Side-chain changes in a nanobody directed at RelE

The site considered here poses a problem of mixed chemistry: aliphatic side chains lie among acidic, basic and small polar ones, and a binder has to cover the former without leaving the latter buried and unpaired. The target is RelE from Actinomycetes, the mRNA-degrading endonuclease of the RelBE toxin-antitoxin system, and the binder is a 116-residue nanobody. All structures and changes in binding described below are computed, and none is measured.

Target sequence: MSDERLWRVELTSPAIRDLGRIPPRYASAIVEFLTAVLPIDPPRMGKPMHNELEGLQGARRGDYRVLYRIDQEQNALFVIRIDHCGRIYRTR

Starting nanobody: EVKLVESGGGLVQPGGSLRLSCAASGSVSDIIFRGWYRQTPGKQRDLVADIFLNDRAYYGDSVKGRFTISRDNTKNTVYLQMNSLKPEDTAVYYCYGILRNVRKYWGQGTQVTVSS

Computed backbone of the complex, before any changes:
């Protein structure tokens, strides 16, 4: 029986910078999600991304989306970006 | 890994002030959040304040305006300045840190007692 209690989670430098630009109240909530929720079952907590984000997963917490990559061999996930939901296409 | 050590707790009268310190050693460059939680018996730990790498801070509603979190990077130490203390602030105060690998580290706790 394998140890499936928690996945390892790592923040990349871009994701850390993203957190620094997010209002503190929301950044604190996102960190709680990363430590307590996402590691339980990363494939189920998010949805597969497509196109230029192919191979990543996206999970929503409040108005923000956490983009992460799953490494099944290491039982780990790597948070790539944290950005605001639905804002990208407003002025194109 | 990281080790966190709190100091500065004690007994103080209502309306008084205390300053808590939390010194970090080990892989301190990996810490992205530092802060304070407090716990009274039979309750869960409540967030008091935290501070991010860019010195942005967040405060729990019950302490906002009375407590100030700050950081001295040359000493790898975070401070909690507690003013206008009330009996309701009596608790064990835990220093807290999150690394970029999202591991959580806690200090051993320091007792703050506000009583006449």
């Amino acid at each position: 029986m394998s140890d499936e209690r928690l996945w390892r989670v790592e923040l990349t430098s871009p994701a850390i910078r993203d957190l620094g630009r997010i209002p503190p109240r929301y950044a604190s909530a996102i960190v709680e999600f990363l430590t307590a929720v996402l590691p339980i079952d990363p494939p189920r907590m998010g949805k597969p991304m497509h196109n230029e984000l192919e191979g990543l997963q996206g999970a929503r917490r409040g108005d923000y989306r956490v983009l992460y990559r799953i490494d099944q061999e290491q039982n780990a996930l790597f948070v790539i970006r944290i950005d605001h939901c639905g804002r990208i296409y407003r002025t194109r | 890994e990281v080790k966190l050590v709190e100091s500065g707790g004690g007994l103080v009268q209502p309306g008084g002030s205390l300053r808590l310190s939390c010194a970090a050693s080990g892989s301190v460059s990996d810490i992205i959040f530092r802060g304070w939680y407090r716990q009274t018996p039979g309750k869960q730990r409540d967030l008091v304040a935290d501070i991010f790498l860019n010195d942005r801070a967040y405060y729990g509603d019950s302490v906002k305006g009375r407590f100030t979190i700050s950081r001295d990077n040359t000493k790898n130490t975070v401070y909690l300045q507690m003013n206008s203390l009330k009996p309701e602030d009596t608790a064990v105060y835990y220093c807290y840190g999150i690394l970029r690998n999202v591991r959580k580290y806690w200090g051993q706790g320091t007792q703050v007692t506000v009583s006449s």

Residues are numbered sequentially along each chain, without an antibody numbering scheme. Changes are always made in the binder, and each step is compared with the reference, the best design up to that point. The first reference is the starting nanobody, which has no reliably predicted binding pose.

Step 1. F52L and R56L replace an aromatic and a basic residue in CDR2, neither of which can be assigned contacts. The pair ranks worse and is dropped. The pose remains uncertain, so there is no structural basis for blaming either leucine.

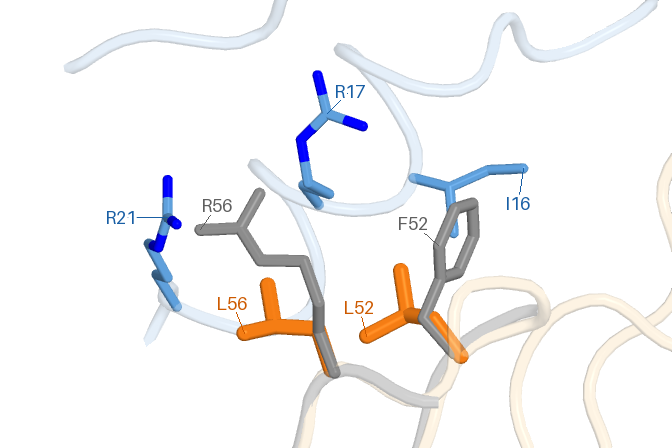
F52L and R56L near target I16, R17 and R21, with the old binder laid onto the new pose; old side chains are gray, new ones orange and target residues blue. The close-ups each come from a single predicted structure, whose polar contacts are dashed; only those that persist from model to model count as bonds in the text.

Step 2. Y58N shortens another CDR2 residue whose contacts are undefined. The design ranks far better and becomes the reference. A credible pose emerges, in which N58 lies against target P24 and R25 and hydrogen-bonds to S28. A compact amide probably suits the start of this helix better than a bulky phenol.

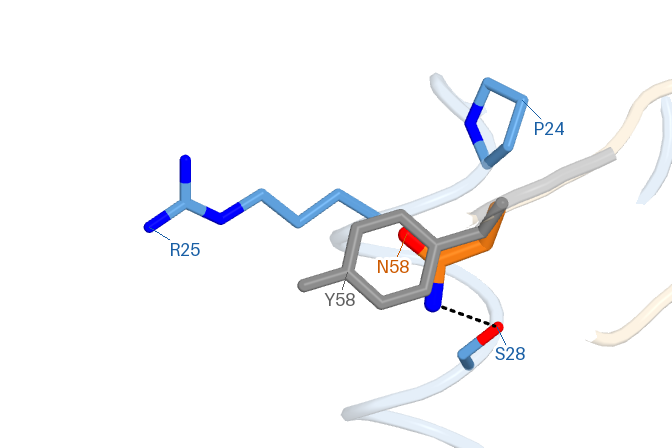
Y58N with target P24, R25 and S28.

Step 3. K104H alters a CDR3 lysine that forms a salt bridge with target E32. It is expected to reduce affinity sharply, and K104 stays. The model no longer settles on a pose. Histidine is shorter and mostly neutral, so loss of the charge pair is a plausible cause.

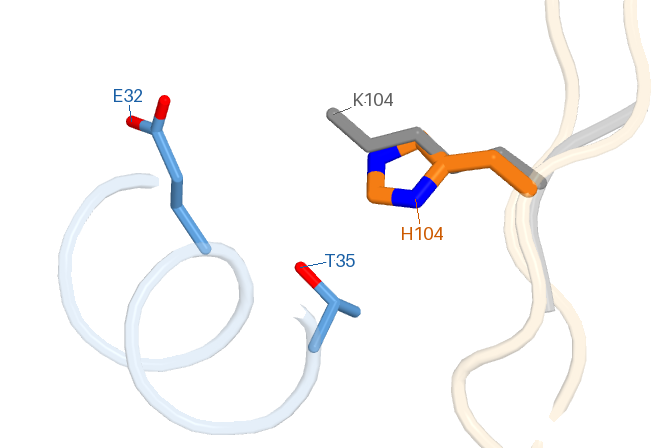
K104H with target E32 and T35.

Step 4. I98Y puts an aromatic ring in place of a CDR3 isoleucine that rests on target V31. The variant ranks far worse and is discarded. Again no dependable pose remains, which suggests that there is too little room for tyrosine against this helix.

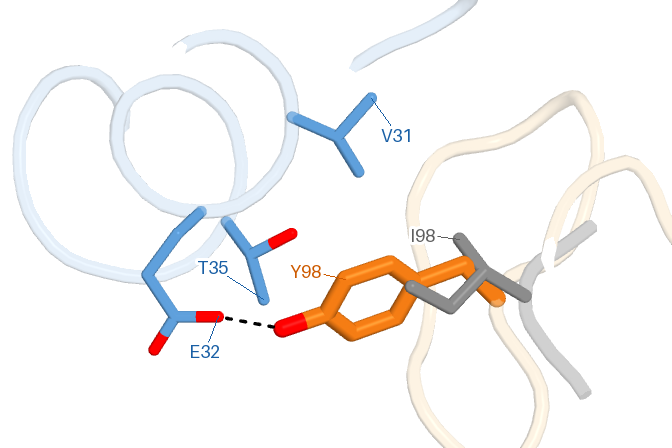
I98Y with target V31, E32 and T35.

Step 5. R100H changes a CDR3 arginine that forms a salt bridge with target E10, contacts I16 and makes two hydrogen bonds to the L11 backbone, one through its own main chain. The design ranks worse, so R100 is retained. Histidine keeps the main-chain bond and hydrogen-bonds to E10, but gives up the other contacts. Its rigid ring may fit poorly beside the target strand.

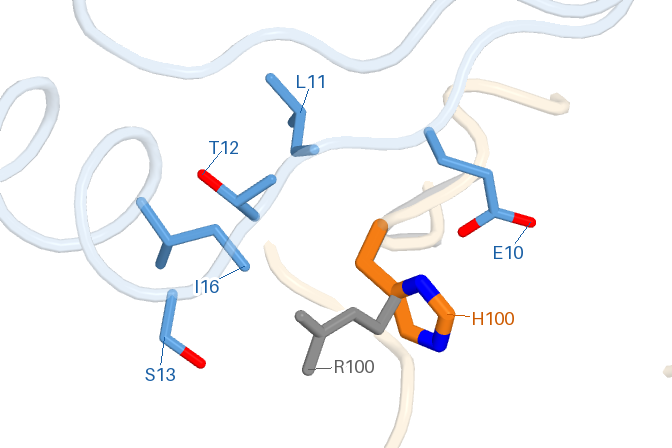
R100H with target E10, L11, T12, S13 and I16.

Step 6. I98V removes one methylene group from the residue resting on target V31. This is expected to enhance affinity, and the change is carried forward. Valine contacts both V31 and T35, while binder F33 gains a contact with target S28. The smaller hydrophobe apparently lets the nanobody sit more snugly on the helix.

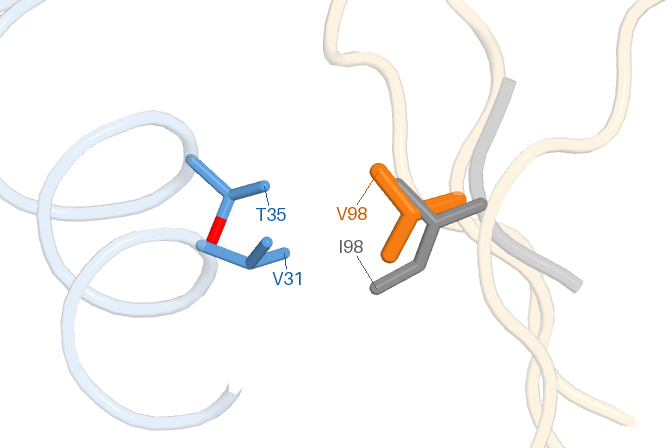
I98V with target V31 and T35.

Step 7. N58Q lengthens the amide that lies against target P24, R25 and S28. The result ranks far worse, and N58 remains. Glutamine hydrogen-bonds to S28 but retains only P24 as a packing partner. The hydrogen bond alone is evidently insufficient, and side-chain length seems to matter too.

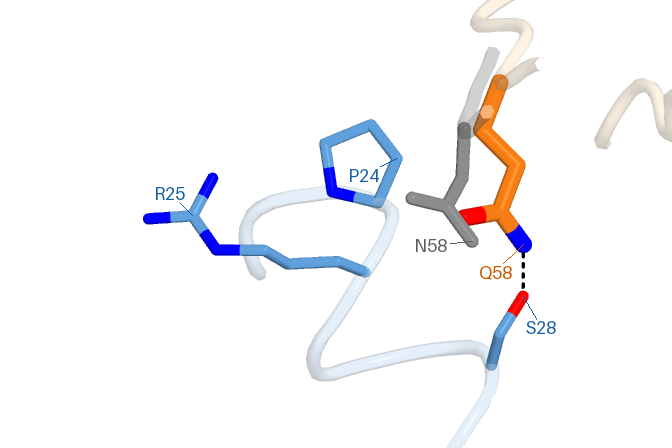
N58Q with target P24, R25 and S28.

Step 8. V102A trims a CDR3 valine that contacts target V9, L11, L34 and T35. The design ranks better and is the new reference. Alanine touches only V9 and T35, and the salt bridge from binder R100 to target E10, which comes and goes between models, returns. Valine may have crowded this hydrophobic patch, with a methyl group letting the loop settle.

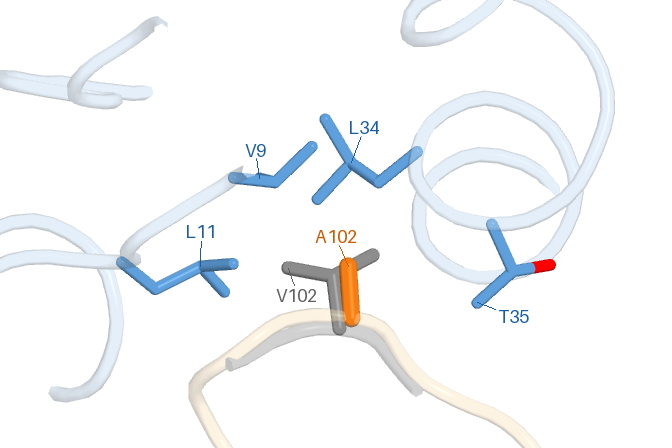
V102A with target V9, L11, L34 and T35.

Step 9. A102E introduces an acid where alanine meets target V9 and T35. A large reduction in affinity is expected, and alanine is kept. Glutamate reaches L11 and L34 as well, and binder F33 picks up target A27, but the R100 salt bridge disappears. The added contacts probably come at the cost of burying a carboxylate among hydrophobic side chains.

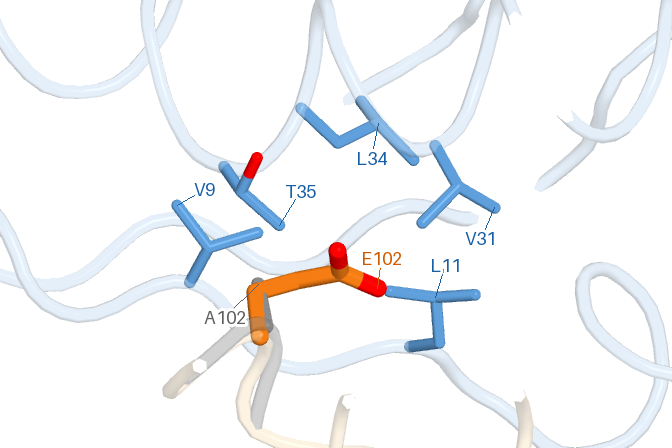
A102E with target V9, L11, V31, L34 and T35.

Step 10. R100N replaces the arginine that engages target E10, L11 and I16 with a short, neutral amide. The ranking is essentially unchanged, and the reference keeps R100. Asparagine preserves only the main-chain hydrogen bond to L11. The arginine's side-chain contacts thus appear dispensable, and their loss is unlikely to explain the histidine result by itself.

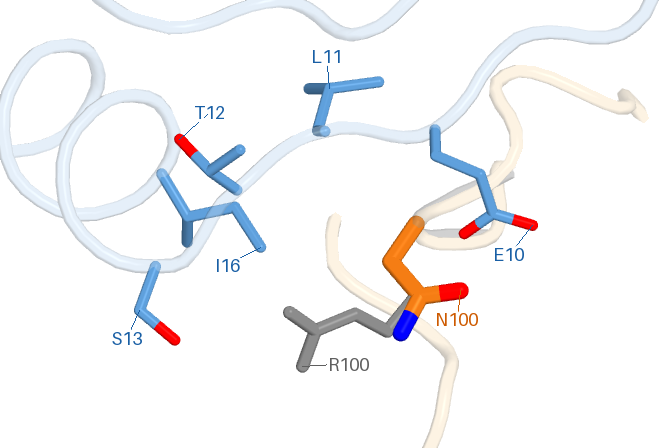
R100N with target E10, L11, T12, S13 and I16.

Step 11. N58Y restores the original tyrosine where asparagine contacts target P24 and R25 and hydrogen-bonds to S28. The reversion ranks far worse and is rejected. Tyrosine still meets P24 and R25 but loses S28, and binder F52 shifts from target I16, L19 and G20 to A27. The larger residue seems to displace the neighboring part of CDR2.

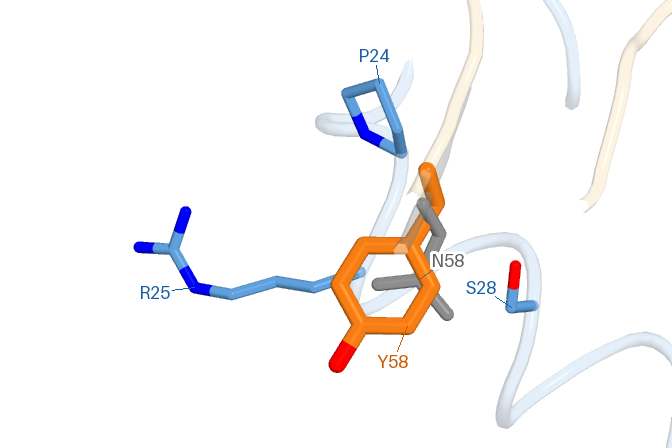
N58Y with target P24, R25 and S28.

Step 12. Y96I and N101S are made together in CDR3, where Y96 has no persistent target contact and N101 only grazes target V9 and E10. The pair is expected to enhance affinity, and both changes enter the reference. The new residues contact the target as little as the old ones. The contacts therefore do not explain the gain, and neither change can be credited separately.

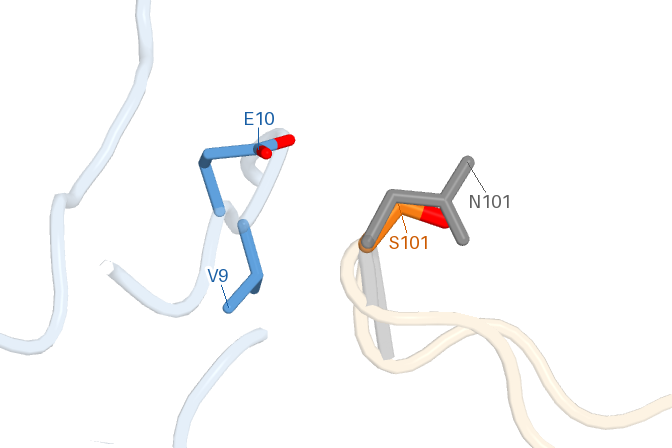
N101S with target V9 and E10.

Step 13. S101K places a long, basic side chain at the position that brushes target V9 and E10. The variant ranks worse, leaving S101 in place. Lysine forms no salt bridge with E10. Meanwhile binder R100 loses its own, and V98 and A102 both lose target T35, suggesting that lysine disturbs the seating of the loop.

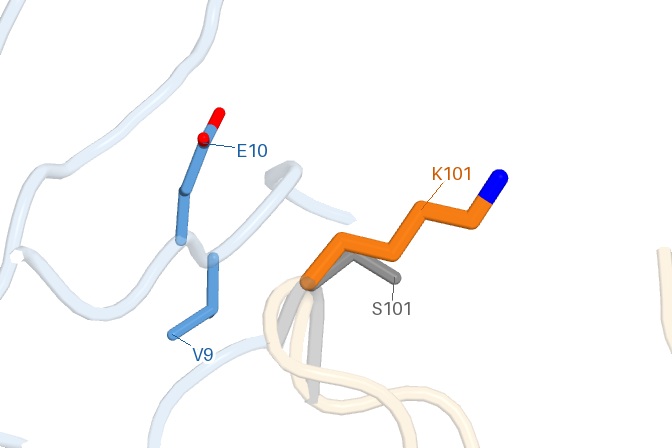
S101K with target V9 and E10.

Step 14. V98S substitutes a small polar residue for the valine lying on target V31 and T35. It is expected to reduce affinity greatly and is not kept. Serine makes only glancing contact with V31. Binder F33 moves from target S28 to A27, and A102 exchanges its packing on T35 for a backbone hydrogen bond. Position 98 appears to need enough nonpolar bulk to cover V31.

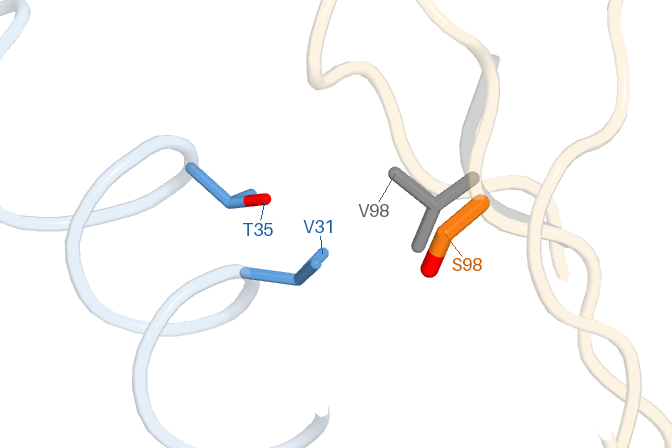
V98S with target V31 and T35.

Step 15. R100Y puts a phenol in place of the arginine that contacts target E10, L11 and I16. The design ranks worse, and arginine is retained. Tyrosine lies against E10 and keeps the main-chain bond to L11. Since histidine also ranks worse and asparagine does not, the likely difficulty is accommodating a ring here.

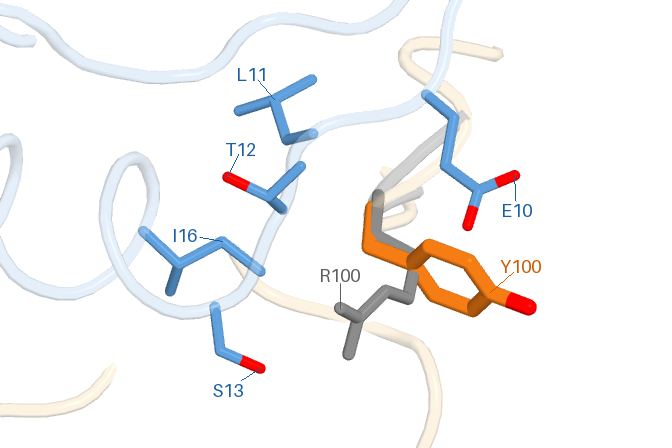
R100Y with target E10, L11, T12, S13 and I16.

Step 16. F52Y and V98N add polarity at two positions, where F52 covers target I16, L19 and G20, and V98 covers V31 and T35. Together they rank worse, and neither is adopted. Y52 keeps L19 and G20 and hydrogen-bonds to the I16 backbone, while N98 keeps V31 and hydrogen-bonds to E32. Binder A102 loses target T35, and F33 gains A27. The new bonds may not repay the burial of polar groups, although the two effects cannot be separated.

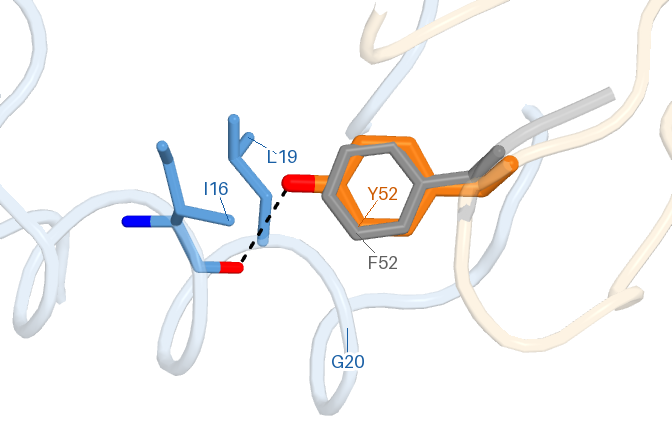
F52Y with target I16, L19 and G20.

Step 17. F52W enlarges the ring that sits on target I16, L19 and G20. This ranks far worse, so F52 stays. Tryptophan keeps L19 and G20 but trades I16 for A27, and target T35 is now met by binder K104 instead of V98. The indole is probably too large, shifting the interface as far away as CDR3.

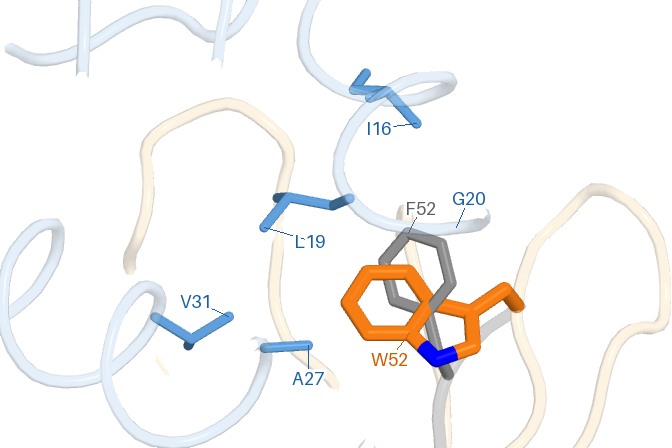
F52W with target I16, L19, G20, A27 and V31.

Step 18. F52L, now on its own, exchanges the ring on target I16, L19 and G20 for an aliphatic side chain. Affinity is expected to stay about the same, and the reference stands. Leucine contacts A27 instead, while binder N54 comes to rest on target G20. The position seems to tolerate a smaller hydrophobe through local rearrangement.

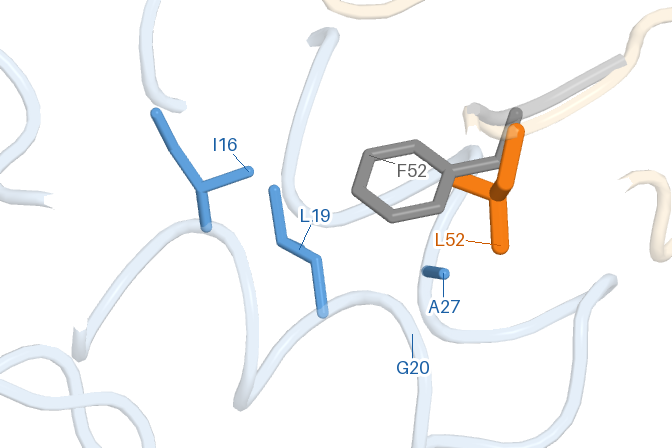
F52L with target I16, L19, G20 and A27.

The best design overall is the reference established in step 12, carrying Y58N, Y96I, I98V, N101S and V102A. It ranks far better than the starting nanobody, and its interface is predicted with confidence.

Final nanobody: EVKLVESGGGLVQPGGSLRLSCAASGSVSDIIFRGWYRQTPGKQRDLVADIFLNDRANYGDSVKGRFTISRDNTKNTVYLQMNSLKPEDTAVYYCIGVLRSARKYWGQGTQVTVSS

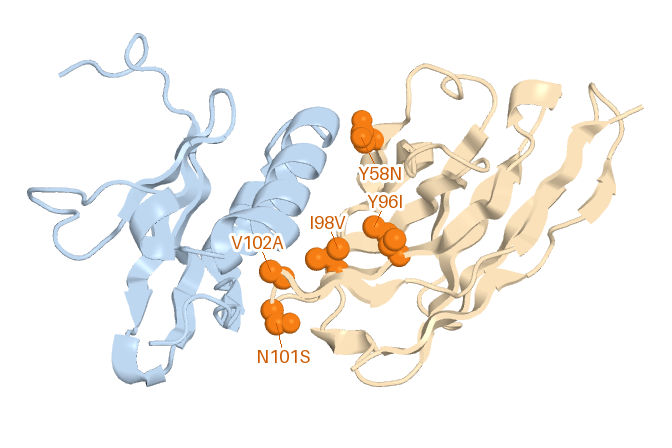
The final complex, with the target pale blue, the binder pale orange and side chains that differ from the start shown as orange spheres.

For this target, the predictions favor compact side chains that fit closely against the helices and the adjoining strand. In CDR2, binder position 58 is best served by asparagine, which lies on target P24 and R25 and hydrogen-bonds to S28; glutamine and tyrosine both rank far worse. Position 52 favors a medium-sized hydrophobe, either phenylalanine over target I16, L19 and G20 or leucine near A27, with tryptophan disfavored. The modelled interface also includes hydrogen bonds from binder D50 to target S28 and from N54 and R56 to the backbone around G20, along with packing by binder I32 and F33, though none of these residues is tested alone.

In CDR3, the predictions favor valine at 98 against target V31 and T35, alanine at 102 against V9, L34 and T35, and lysine at 104 paired with E32. Position 100 keeps a main-chain hydrogen bond to target L11 in every variant and accepts arginine or asparagine. The choices to avoid are rings at 98 or 100, serine at 98, lysine at 101, an acid at 102 and histidine at 104. Extra contacts or hydrogen bonds are not in themselves favored when they bring excess bulk or place polar groups on the target's hydrophobic surface.